Fitting a nanobody to a cupin surface

The site on this target, a cupin type-2 domain-containing protein, mixes hydrophobic strands with histidines, lysines and glutamates. A binder has to cover the greasy parts without taking polar groups away from water and leaving them unpaired. All binding outcomes here are computational estimates from predicted structures, and neither the structures nor the outcomes have been measured.

The target sequence is: MAIPHVTPGQAIDIRPSADDPDGARTVALFKSRDLEVMRLVLTAGKALPPHKVAHEITIQCISGALAVTTDAGRHQLQAGQLLYLDREAVHDVLALEDAMALVTVVLP

The starting nanobody sequence is: DVQLVESGGGLVQPGGSLRLSCAASGRTISTDAMGWFRQAPGKAREFVVAISDNGLTIDAVSLEGRFTISRDNAKNTVYLQINSLRPEDTAVYYCASRRSGASYLALNEDKYDYWGQGTLVTVSS

A model of the two together, with the target as the first chain:
Amino acid sequence: MAIPHVTPGQAIDIRPSADDPDGARTVALFKSRDLEVMRLVLTAGKALPPHKVAHEITIQCISGALAVTTDAGRHQLQAGQLLYLDREAVHDVLALEDAMALVTVVLP
Amino acid sequence: DVQLVESGGGLVQPGGSLRLSCAASGRTISTDAMGWFRQAPGKAREFVVAISDNGLTIDAVSLEGRFTISRDNAKNTVYLQINSLRPEDTAVYYCASRRSGASYLALNEDKYDYWGQGTLVTVSS
């Protein structure tokens, strides 16, 4: 599945559309020189295992609820909430209910 | 045809180090995200580490930084440096590439387009 090429200044719809054959699947929305942005979709009980990313990321919950566990503890994100993670921050992601999030990754 | 060929596996003692190589042919991997996965006997294949085309790395936490990915685009090759080897690191190690260089998707093995056949690393107990 190819990453869409997004023209700067052009809005994209992050919601799954009725015409999307993948429905609400996890996909990369765009990648620029400095940013990678993706829609993360997890059904209730599914998780990303503990990992770390070398650069800063944000995780913004769009719908549902997620738990993000870091060294500082477990943080619940509901729709409208955003979590910032510094470089090398160890974390996992667990869907507490069917959830969609926008994940932004800073690129080197 | 695209091929990824891992090499450098073998028998090592605990505390030792090993460097695995993954040579690619049939496509230039400079714009790919590259990942290493492993499968221990009787277990599911698990993510180890990945590197984007931009050099961004993602690591599995359970490995505590003992595994370092690097790439040499001039040689069309990626490497996995494994330090402080433990018996639980015994596994077949797989190299994989994803035609899009995107990084955070690299955690999911379903997002990789090409896979090597693997190289066995055995750490004596």
């Amino acid at each position: 599945m190819a990453i869409p090429h997004v023209t700067p200044g052009q809005a994209i719809d992050i919601r799954p559309s009725a015409d999307d054959p993948d429905g609400a699947r996890t996909v990369a929305l765009f990648k620029s020189r400095d940013l990678e942005v993706m829609r993360l979709v997890l059904t209730a009980g599914k998780a990303l295992p503990p990992h770390k990313v070398a650069h800063e990321i944000t995780i913004q919950c769009i719908s549902g609820a997620l738990a993000v566990t870091t060294d500082a503890g477990r943080h619940q994100l509901q729709a409208g909430q955003l979590l910032y993670l510094d470089r090398e921050a160890v974390h996992d992601v667990l869907a507490l209910e069917d959830a969609m999030a926008l994940v932004t990754v800073v690129l080197p | 045809d695209v091929q990824l060929v891992e090499s450098g596996g073998g028998l090592v003692q605990p505390g030792g180090s090993l460097r695995l190589s993954c040579a690619a042919s049939g496509r230039t991997i400079s714009t790919d995200a590259m990942g290493w996965f492993r499968q221990a006997p009787g277990k599911a294949r698990e993510f180890v580490v990945a590197i984007s085309d931009n050099g961004l790395t993602i690591d599995a936490v359970s490995l505590e930084g003992r595994f370092t990915i690097s790439r040499d685009n001039a040689k069309n090759t990626v490497y996995l440096q494994i330090n402080s080897l433990r018996p639980e690191d015994t596994a077949v190690y797989y190299c994989a590439s994803r035609r899009s260089g995107a990084s955070y998707l690299a955690l999911n093995e379903d997002k990789y387009d090409y896979w090597g056949q693997g190289t066995l690393v055995t750490v004596s107990s």

Residues are numbered sequentially along each chain, not by an antibody scheme. Substitutions are always in the binder, and each design is compared with the baseline, the best design so far.

What does I58D/D59Y do in CDR2? Binder Ile58 lies against target His51 and Val53, while Asp59 holds target Lys52 by a salt bridge and a backbone hydrogen bond. The design comes out behind in the prediction. It has no reliable pose to inspect, but placing a charge by a valine and removing a lysine's partner could both be costly.

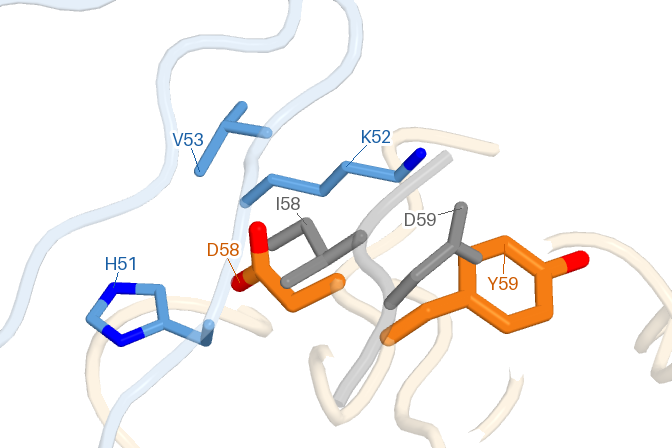
I58D/D59Y near target His51, Lys52 and Val53, with old side chains in gray, new ones in orange and target residues in blue. Here and below, any dashes link polar atoms that lie close in one sampled model; the text follows the consensus of the predictions, so the two can differ.

How does D53A/S100N fare? In CDR2, Asp53 forms a salt bridge with target Lys31, and in CDR3, Ser100 touches target Ile3. Predicted binding is weaker. Again the pose is too uncertain to read, though alanine cannot supply the charge that paired with the lysine.

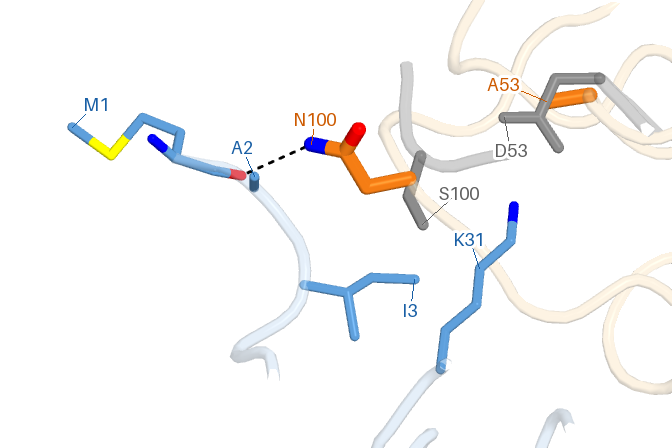
D53A/S100N near target Met1, Ile3 and Lys31.

What comes of E109P/K111E in CDR3? Glu109 has no steady target contact, and Lys111 only grazes target Met1 and Thr26. The design comes out far ahead in the prediction and becomes the baseline. Neither new residue holds the target. Elsewhere, binder Leu56 gains target Val105 and binder Ala102 gains Ala28 and Met38, while Asn54 loses its hydrogen bond to target Lys31 and Leu56 leaves Ala54. Proline restricts the backbone and may steady the loop, but its effect cannot be separated from the charge reversal.

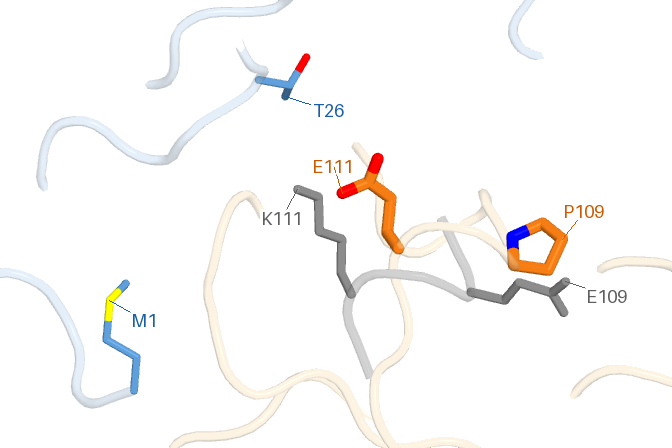
E109P/K111E with target Met1 and Thr26.

And A106N, in the same loop? Binder Ala106 makes no lasting contact with the target. The substitution is computed to be favorable, and Asn106 joins Pro109 and Glu111 in the baseline. The asparagine makes no steady contact either, so the contacts leave this gain unexplained.

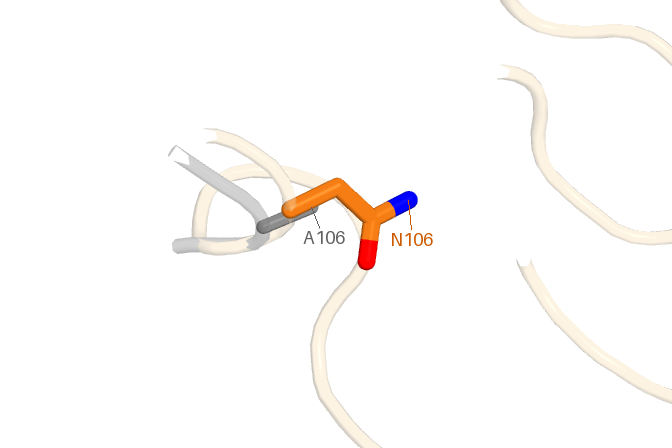
A106N, with no target residue close enough to be drawn.

What happens with T57I/Y104F? Binder Thr57 makes a backbone hydrogen bond with target Ala54. Tyr104, in CDR3, sits among target Met38, Leu48, Val53, Ile57 and Val103 and hydrogen-bonds to His51 and His91. Predicted binding is much weaker. The pose shifts, Ile57 of the binder loses the backbone bond, and Phe104 leaves the histidines and contacts target Glu36 and Val105. The tyrosine hydroxyl probably positions the ring in this partly polar pocket, though either substitution could be responsible.

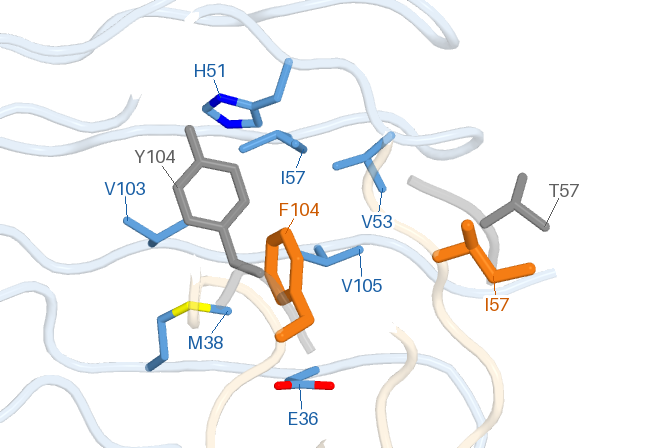
T57I/Y104F with target Glu36, Met38, His51 and Val53.

What does D59G do by itself? Binder Asp59 lies against target Lys52, pairing with both its charge and its backbone. This is computed to be strongly unfavorable. Gly59 has no steady contact, and the bond between binder Thr57 and target Ala54 disappears too. The aspartate appears to anchor this stretch of CDR2, and glycine's flexibility may add to the loss.

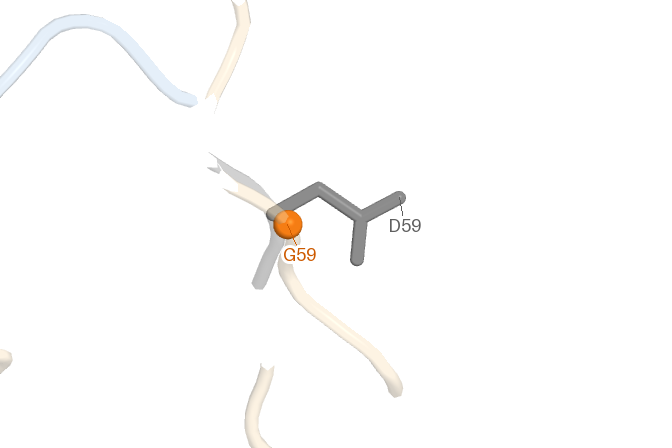
D59G, with the old binder laid onto the new pose and no target residue close enough to be drawn.

What about N54D/D59A? In CDR2, Asn54 rests on target Leu107, and Asp59 pairs with target Lys52. The design falls far behind in the prediction. Asp54 gains a salt bridge to target Lys31, but the pose shifts and Ala59 merely brushes Pro50 and His51. A new ion pair at one lysine apparently does not replace the grip on the other.

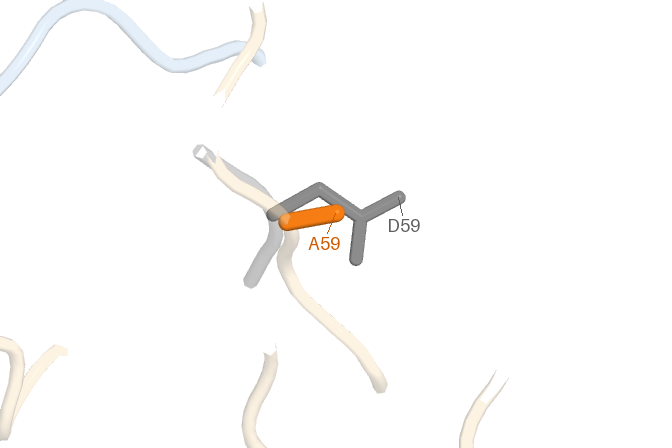
D59A, with the old binder laid onto the new pose and no target residue close enough to be drawn.

How does CDR3 respond to S103A/L107I? Ser103 hydrogen-bonds to target Glu36 through both backbone and side chain, and binder Leu107 covers target Pro49 and His51. Predicted binding is much weaker. Ala103 keeps only the backbone bond, while Ile107 retains its contacts and adds target Leu48. The missing hydroxyl is the likelier cause, since a covered carboxylate needs hydrogen-bond donors, but it is not tested alone.

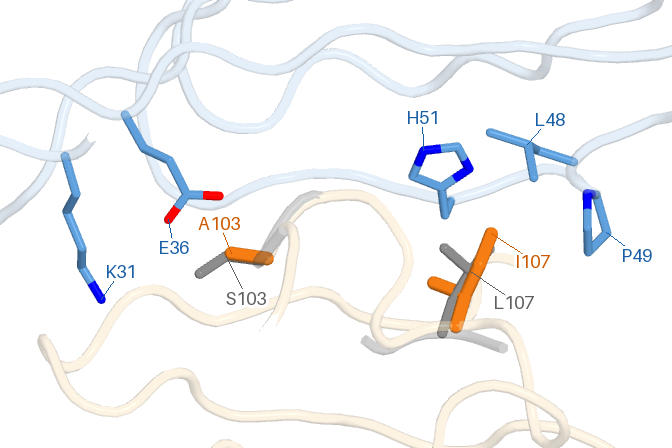
S103A/L107I with target Glu36, Leu48, Pro49 and His51.

What follows from L56Y/T57E in CDR2? Leu56 nestles among target Val53, His55, Val105 and Pro108, and Thr57 bonds to the backbone of target Ala54. The pair is computed to be very unfavorable. Glu57 preserves that bond, but Tyr56 keeps only the two valines, and binder Asp59 loses its salt bridge. A rigid ring may fit this patch less well than leucine.

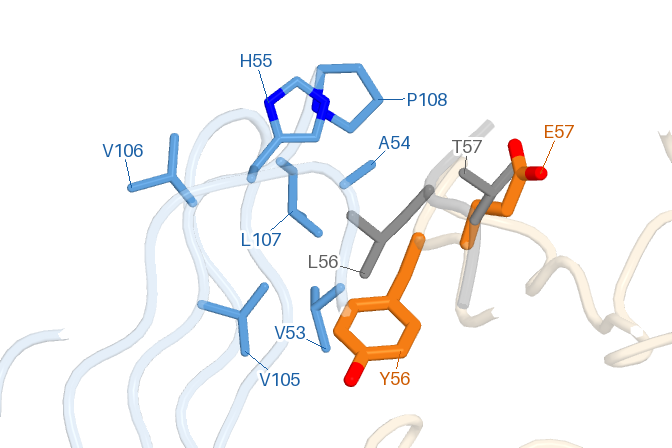
L56Y/T57E with target Val53, Ala54, His55, Val105 and Pro108.

Where does I58W/D59E land? Binder Ile58 touches target His51 and Val53, next to the pairing of Asp59 with target Lys52. It lands far behind in the prediction. Both new residues keep those contacts, but Glu59 lies near the like charge of target Glu88, binder Thr57 loses its backbone bond and Leu56 lets go of target Pro108. The added bulk and length may displace neighboring parts of CDR2.

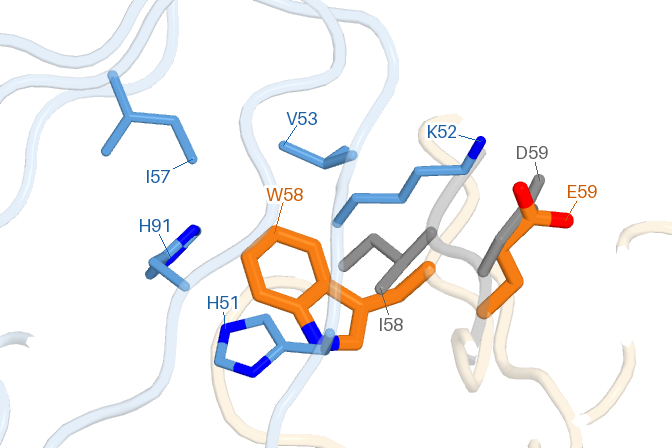
I58W/D59E with target His51, Lys52 and Val53.

What is the effect of I58M/A102V? Ile58 contacts target His51 and Val53, and Ala102, in CDR3, fits against target Ala28 and Met38. Predicted binding is far weaker. Met58 keeps its partners and Val102 adds target Val27, yet binder Tyr104 loses target Leu48 and Asp53 approaches the like charge of target Glu36. Slightly altered shapes may be enough to disturb the surrounding fit.

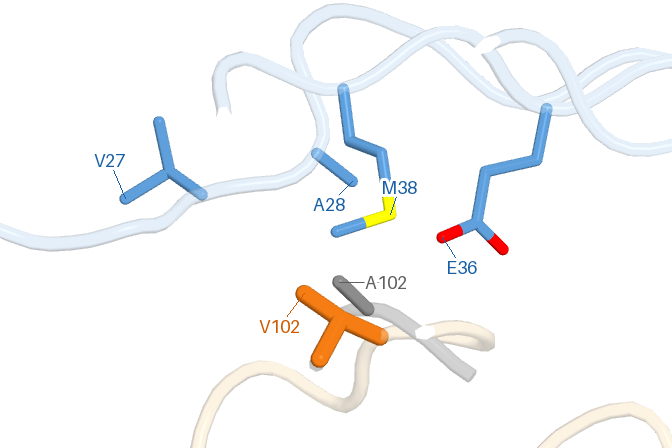
I58M/A102V with target Val27, Ala28, Glu36 and Met38.

What do the two charges of L56R/S103D bring? Binder Leu56 occupies the patch around target Val53 and Val105, and Ser103 bonds to target Glu36. They are computed to be strongly unfavorable. Arg56 leaves the valines and sits near target Lys31. Asp103 forms a salt bridge with that lysine but lies close to Glu36. Each newcomer thus meets a like charge, which plausibly outweighs the new pairing.

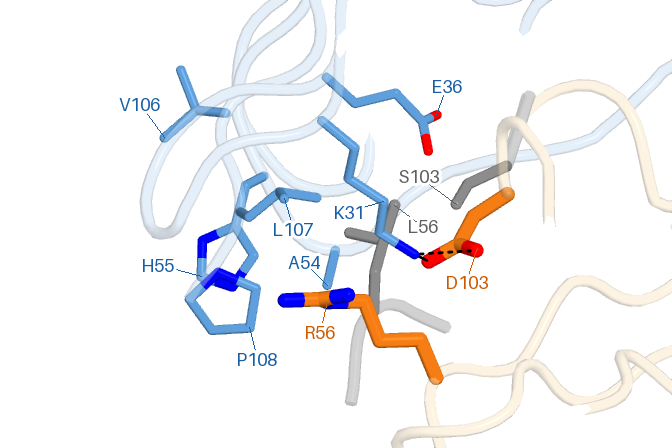
L56R/S103D with target Lys31, Glu36, Leu107 and Pro108.

How does D59E/A102H compare? Binder Asp59 pairs with target Lys52, and Ala102 touches target Ala28 and Met38. The design comes out well behind in the prediction. Glu59 keeps the lysine, but His102 trades its old partners for target Thr26 and Val27, and binder Leu56 loses Val53 and Pro108. Histidine may be too large for the alanine's place, although the longer acid could share the blame.

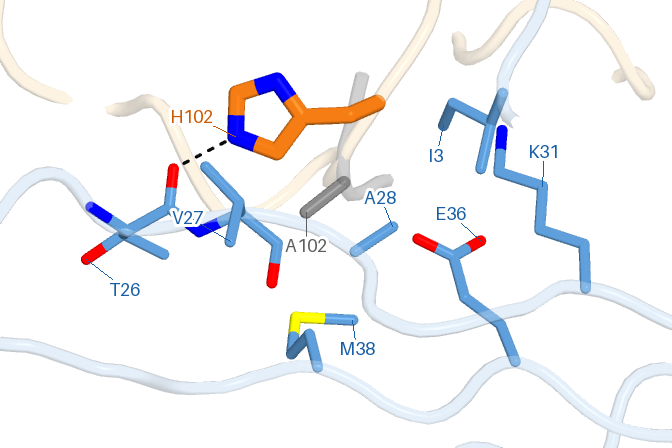
D59E/A102H with target Thr26, Val27, Ala28 and Met38.

What does L107F change? In CDR3, Leu107 lies over target Pro49 and His51. Predicted binding is about the same, and the baseline stays. Phe107 adds target Leu48, while binder Asp59 loses its salt bridge. The position seems to have room for a ring, with gain and loss perhaps canceling.

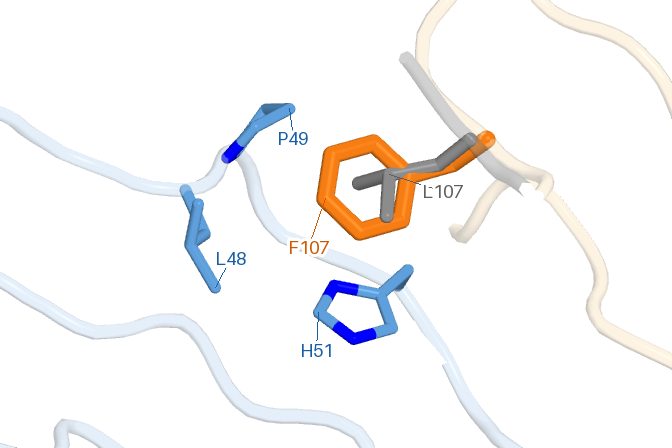
L107F with target Leu48, Pro49 and His51.

What about I58V/L105V? Binder Ile58 meets target His51 and Val53, and Leu105, in CDR3, reaches target Thr26 and Leu48. Predicted binding is much weaker. Val58 keeps both partners, whereas Val105 has no steady contact. Valine is probably too short at 105, though the trimming at 58 may also matter.

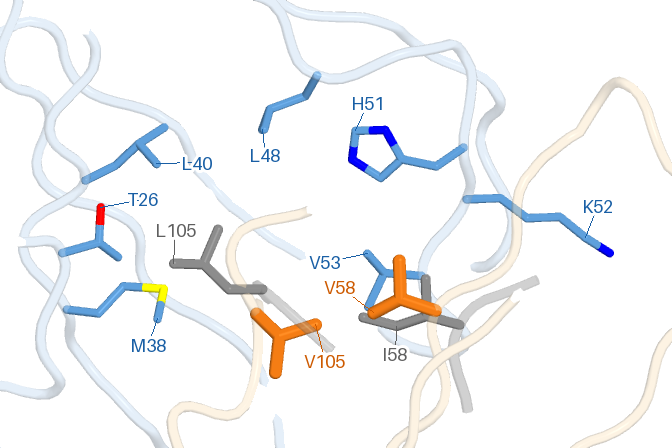
I58V/L105V with target Thr26, Leu48, His51 and Val53.

How does D53E/N54Q play out in CDR2? Asp53 pairs with target Lys31, and Asn54 touches target Leu107. The design comes out ahead in the prediction, and both substitutions enter the baseline. Glu53 keeps the salt bridge, while Gln54 lies against Lys31 and hydrogen-bonds to the backbone of target Ser32. Binder Ser100 also gains a bond to Lys31, and Ala102 reaches target Val27. The extra methylene in each side chain likely helps the pair surround the lysine.

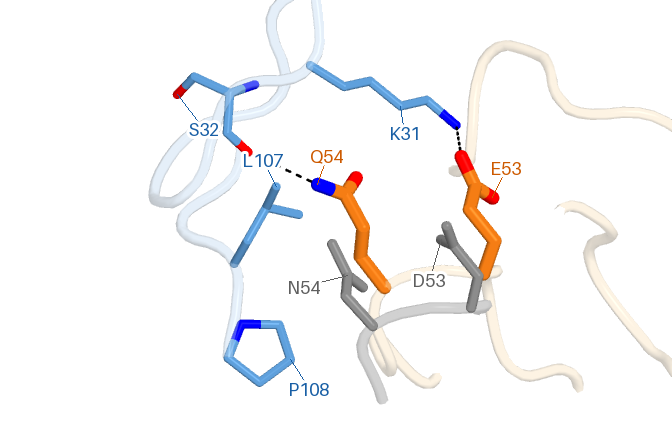
D53E/N54Q with target Lys31, Ser32, Leu107 and Pro108.

What does S100A/A102M do to CDR3? Ser100 touches target Ile3 and bonds to Lys31, and Ala102 sits against target Val27, Ala28 and Met38. The pair is computed to be highly unfavorable. No dependable pose emerges, so a lost hydroxyl at 100 and crowding at 102 remain only possible explanations.

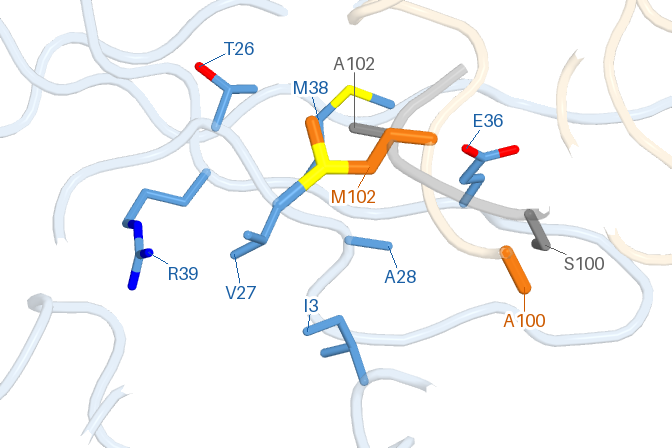
S100A/A102M near target Ile3, Val27, Ala28 and Met38.

What results from L56D/L107V? Binder Leu56 now contacts target Val53, His55, Val105, Leu107 and Pro108, while the binder's own Leu107 covers target Pro49 and His51. The design trails by a wide margin in the prediction. Val107 keeps its partners and adds Leu48, but Asp56 only skims His55, and binder Glu53, Gln54 and Thr57 lose polar links to the target. A short, charged side chain probably suits this hydrophobic patch poorly.

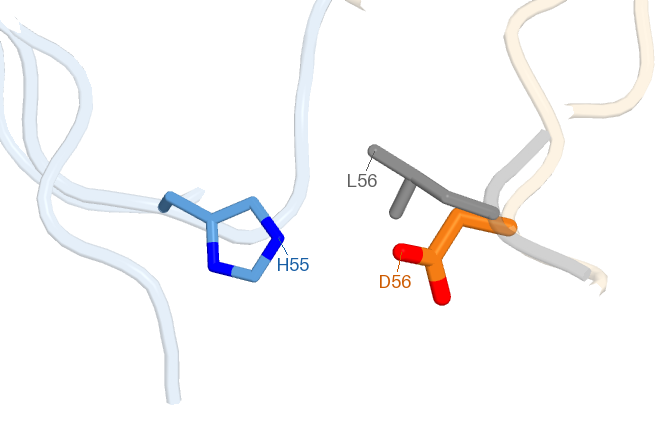
L56D near target His55, with the old binder laid onto the new pose.

And D59A on its own? Binder Asp59 holds the side chain and backbone of target Lys52, close to the like charge of Glu88. Predicted binding is far weaker. Ala59 makes only glancing contact with His51 and Lys52, and binder Ser100 loses its bond to target Lys31. As with glycine, removing the carboxylate seems to release the backbone pairing as well, outweighing any relief from repulsion.

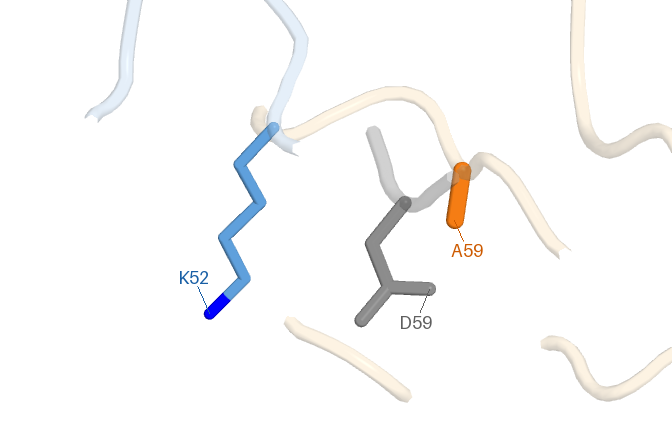
D59A with target Lys52.

The best design overall carries D53E/N54Q/A106N/E109P/K111E. It comes out far ahead of the start in the prediction, and its interface is modelled with confidence.

Its sequence is: DVQLVESGGGLVQPGGSLRLSCAASGRTISTDAMGWFRQAPGKAREFVVAISEQGLTIDAVSLEGRFTISRDNAKNTVYLQINSLRPEDTAVYYCASRRSGASYLNLNPDEYDYWGQGTLVTVSS

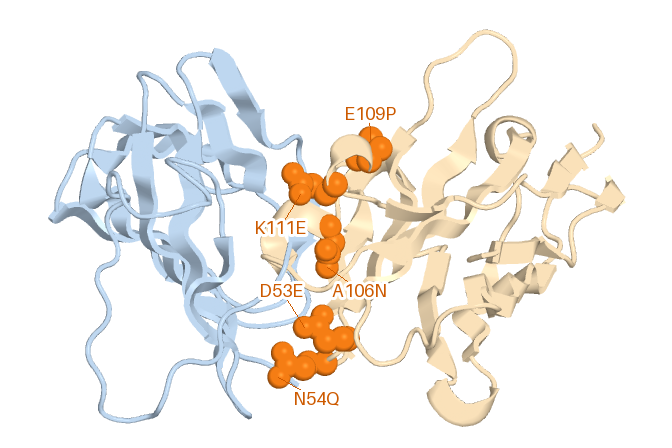
The final complex, with the target in pale blue, the binder in pale orange and side chains that differ from the start as orange spheres.

So what does this target want? In CDR2, the predictions favor an acid facing each of two target lysines: Asp59 at Lys52, the best-supported requirement, and Glu53, accompanied by Gln54, at Lys31. Between them, they favor aliphatic Leu56 and Ile58 around target Val53, with Thr57 bonded to the backbone of target Ala54. Framework Val61 adds packing on target Pro50, His51 and Val90, but is never varied.

In CDR3, they favor Tyr104 in the pocket containing target His91, serines at 100 and 103 to bond with target Lys31 and Glu36, a small Ala102, and the reach of Leu105. Binder position 107 accepts leucine or phenylalanine. Asn106 and the Pro109/Glu111 pair improve predicted binding without steady contacts of their own.

The predictions argue against removing the acid at 59. Less firmly, because these changes come in pairs, they argue against charge or a ring at 56, reshaping 58, enlarging 102, placing an acid next to target Glu36, and removing the hydroxyls that meet the target's polar groups.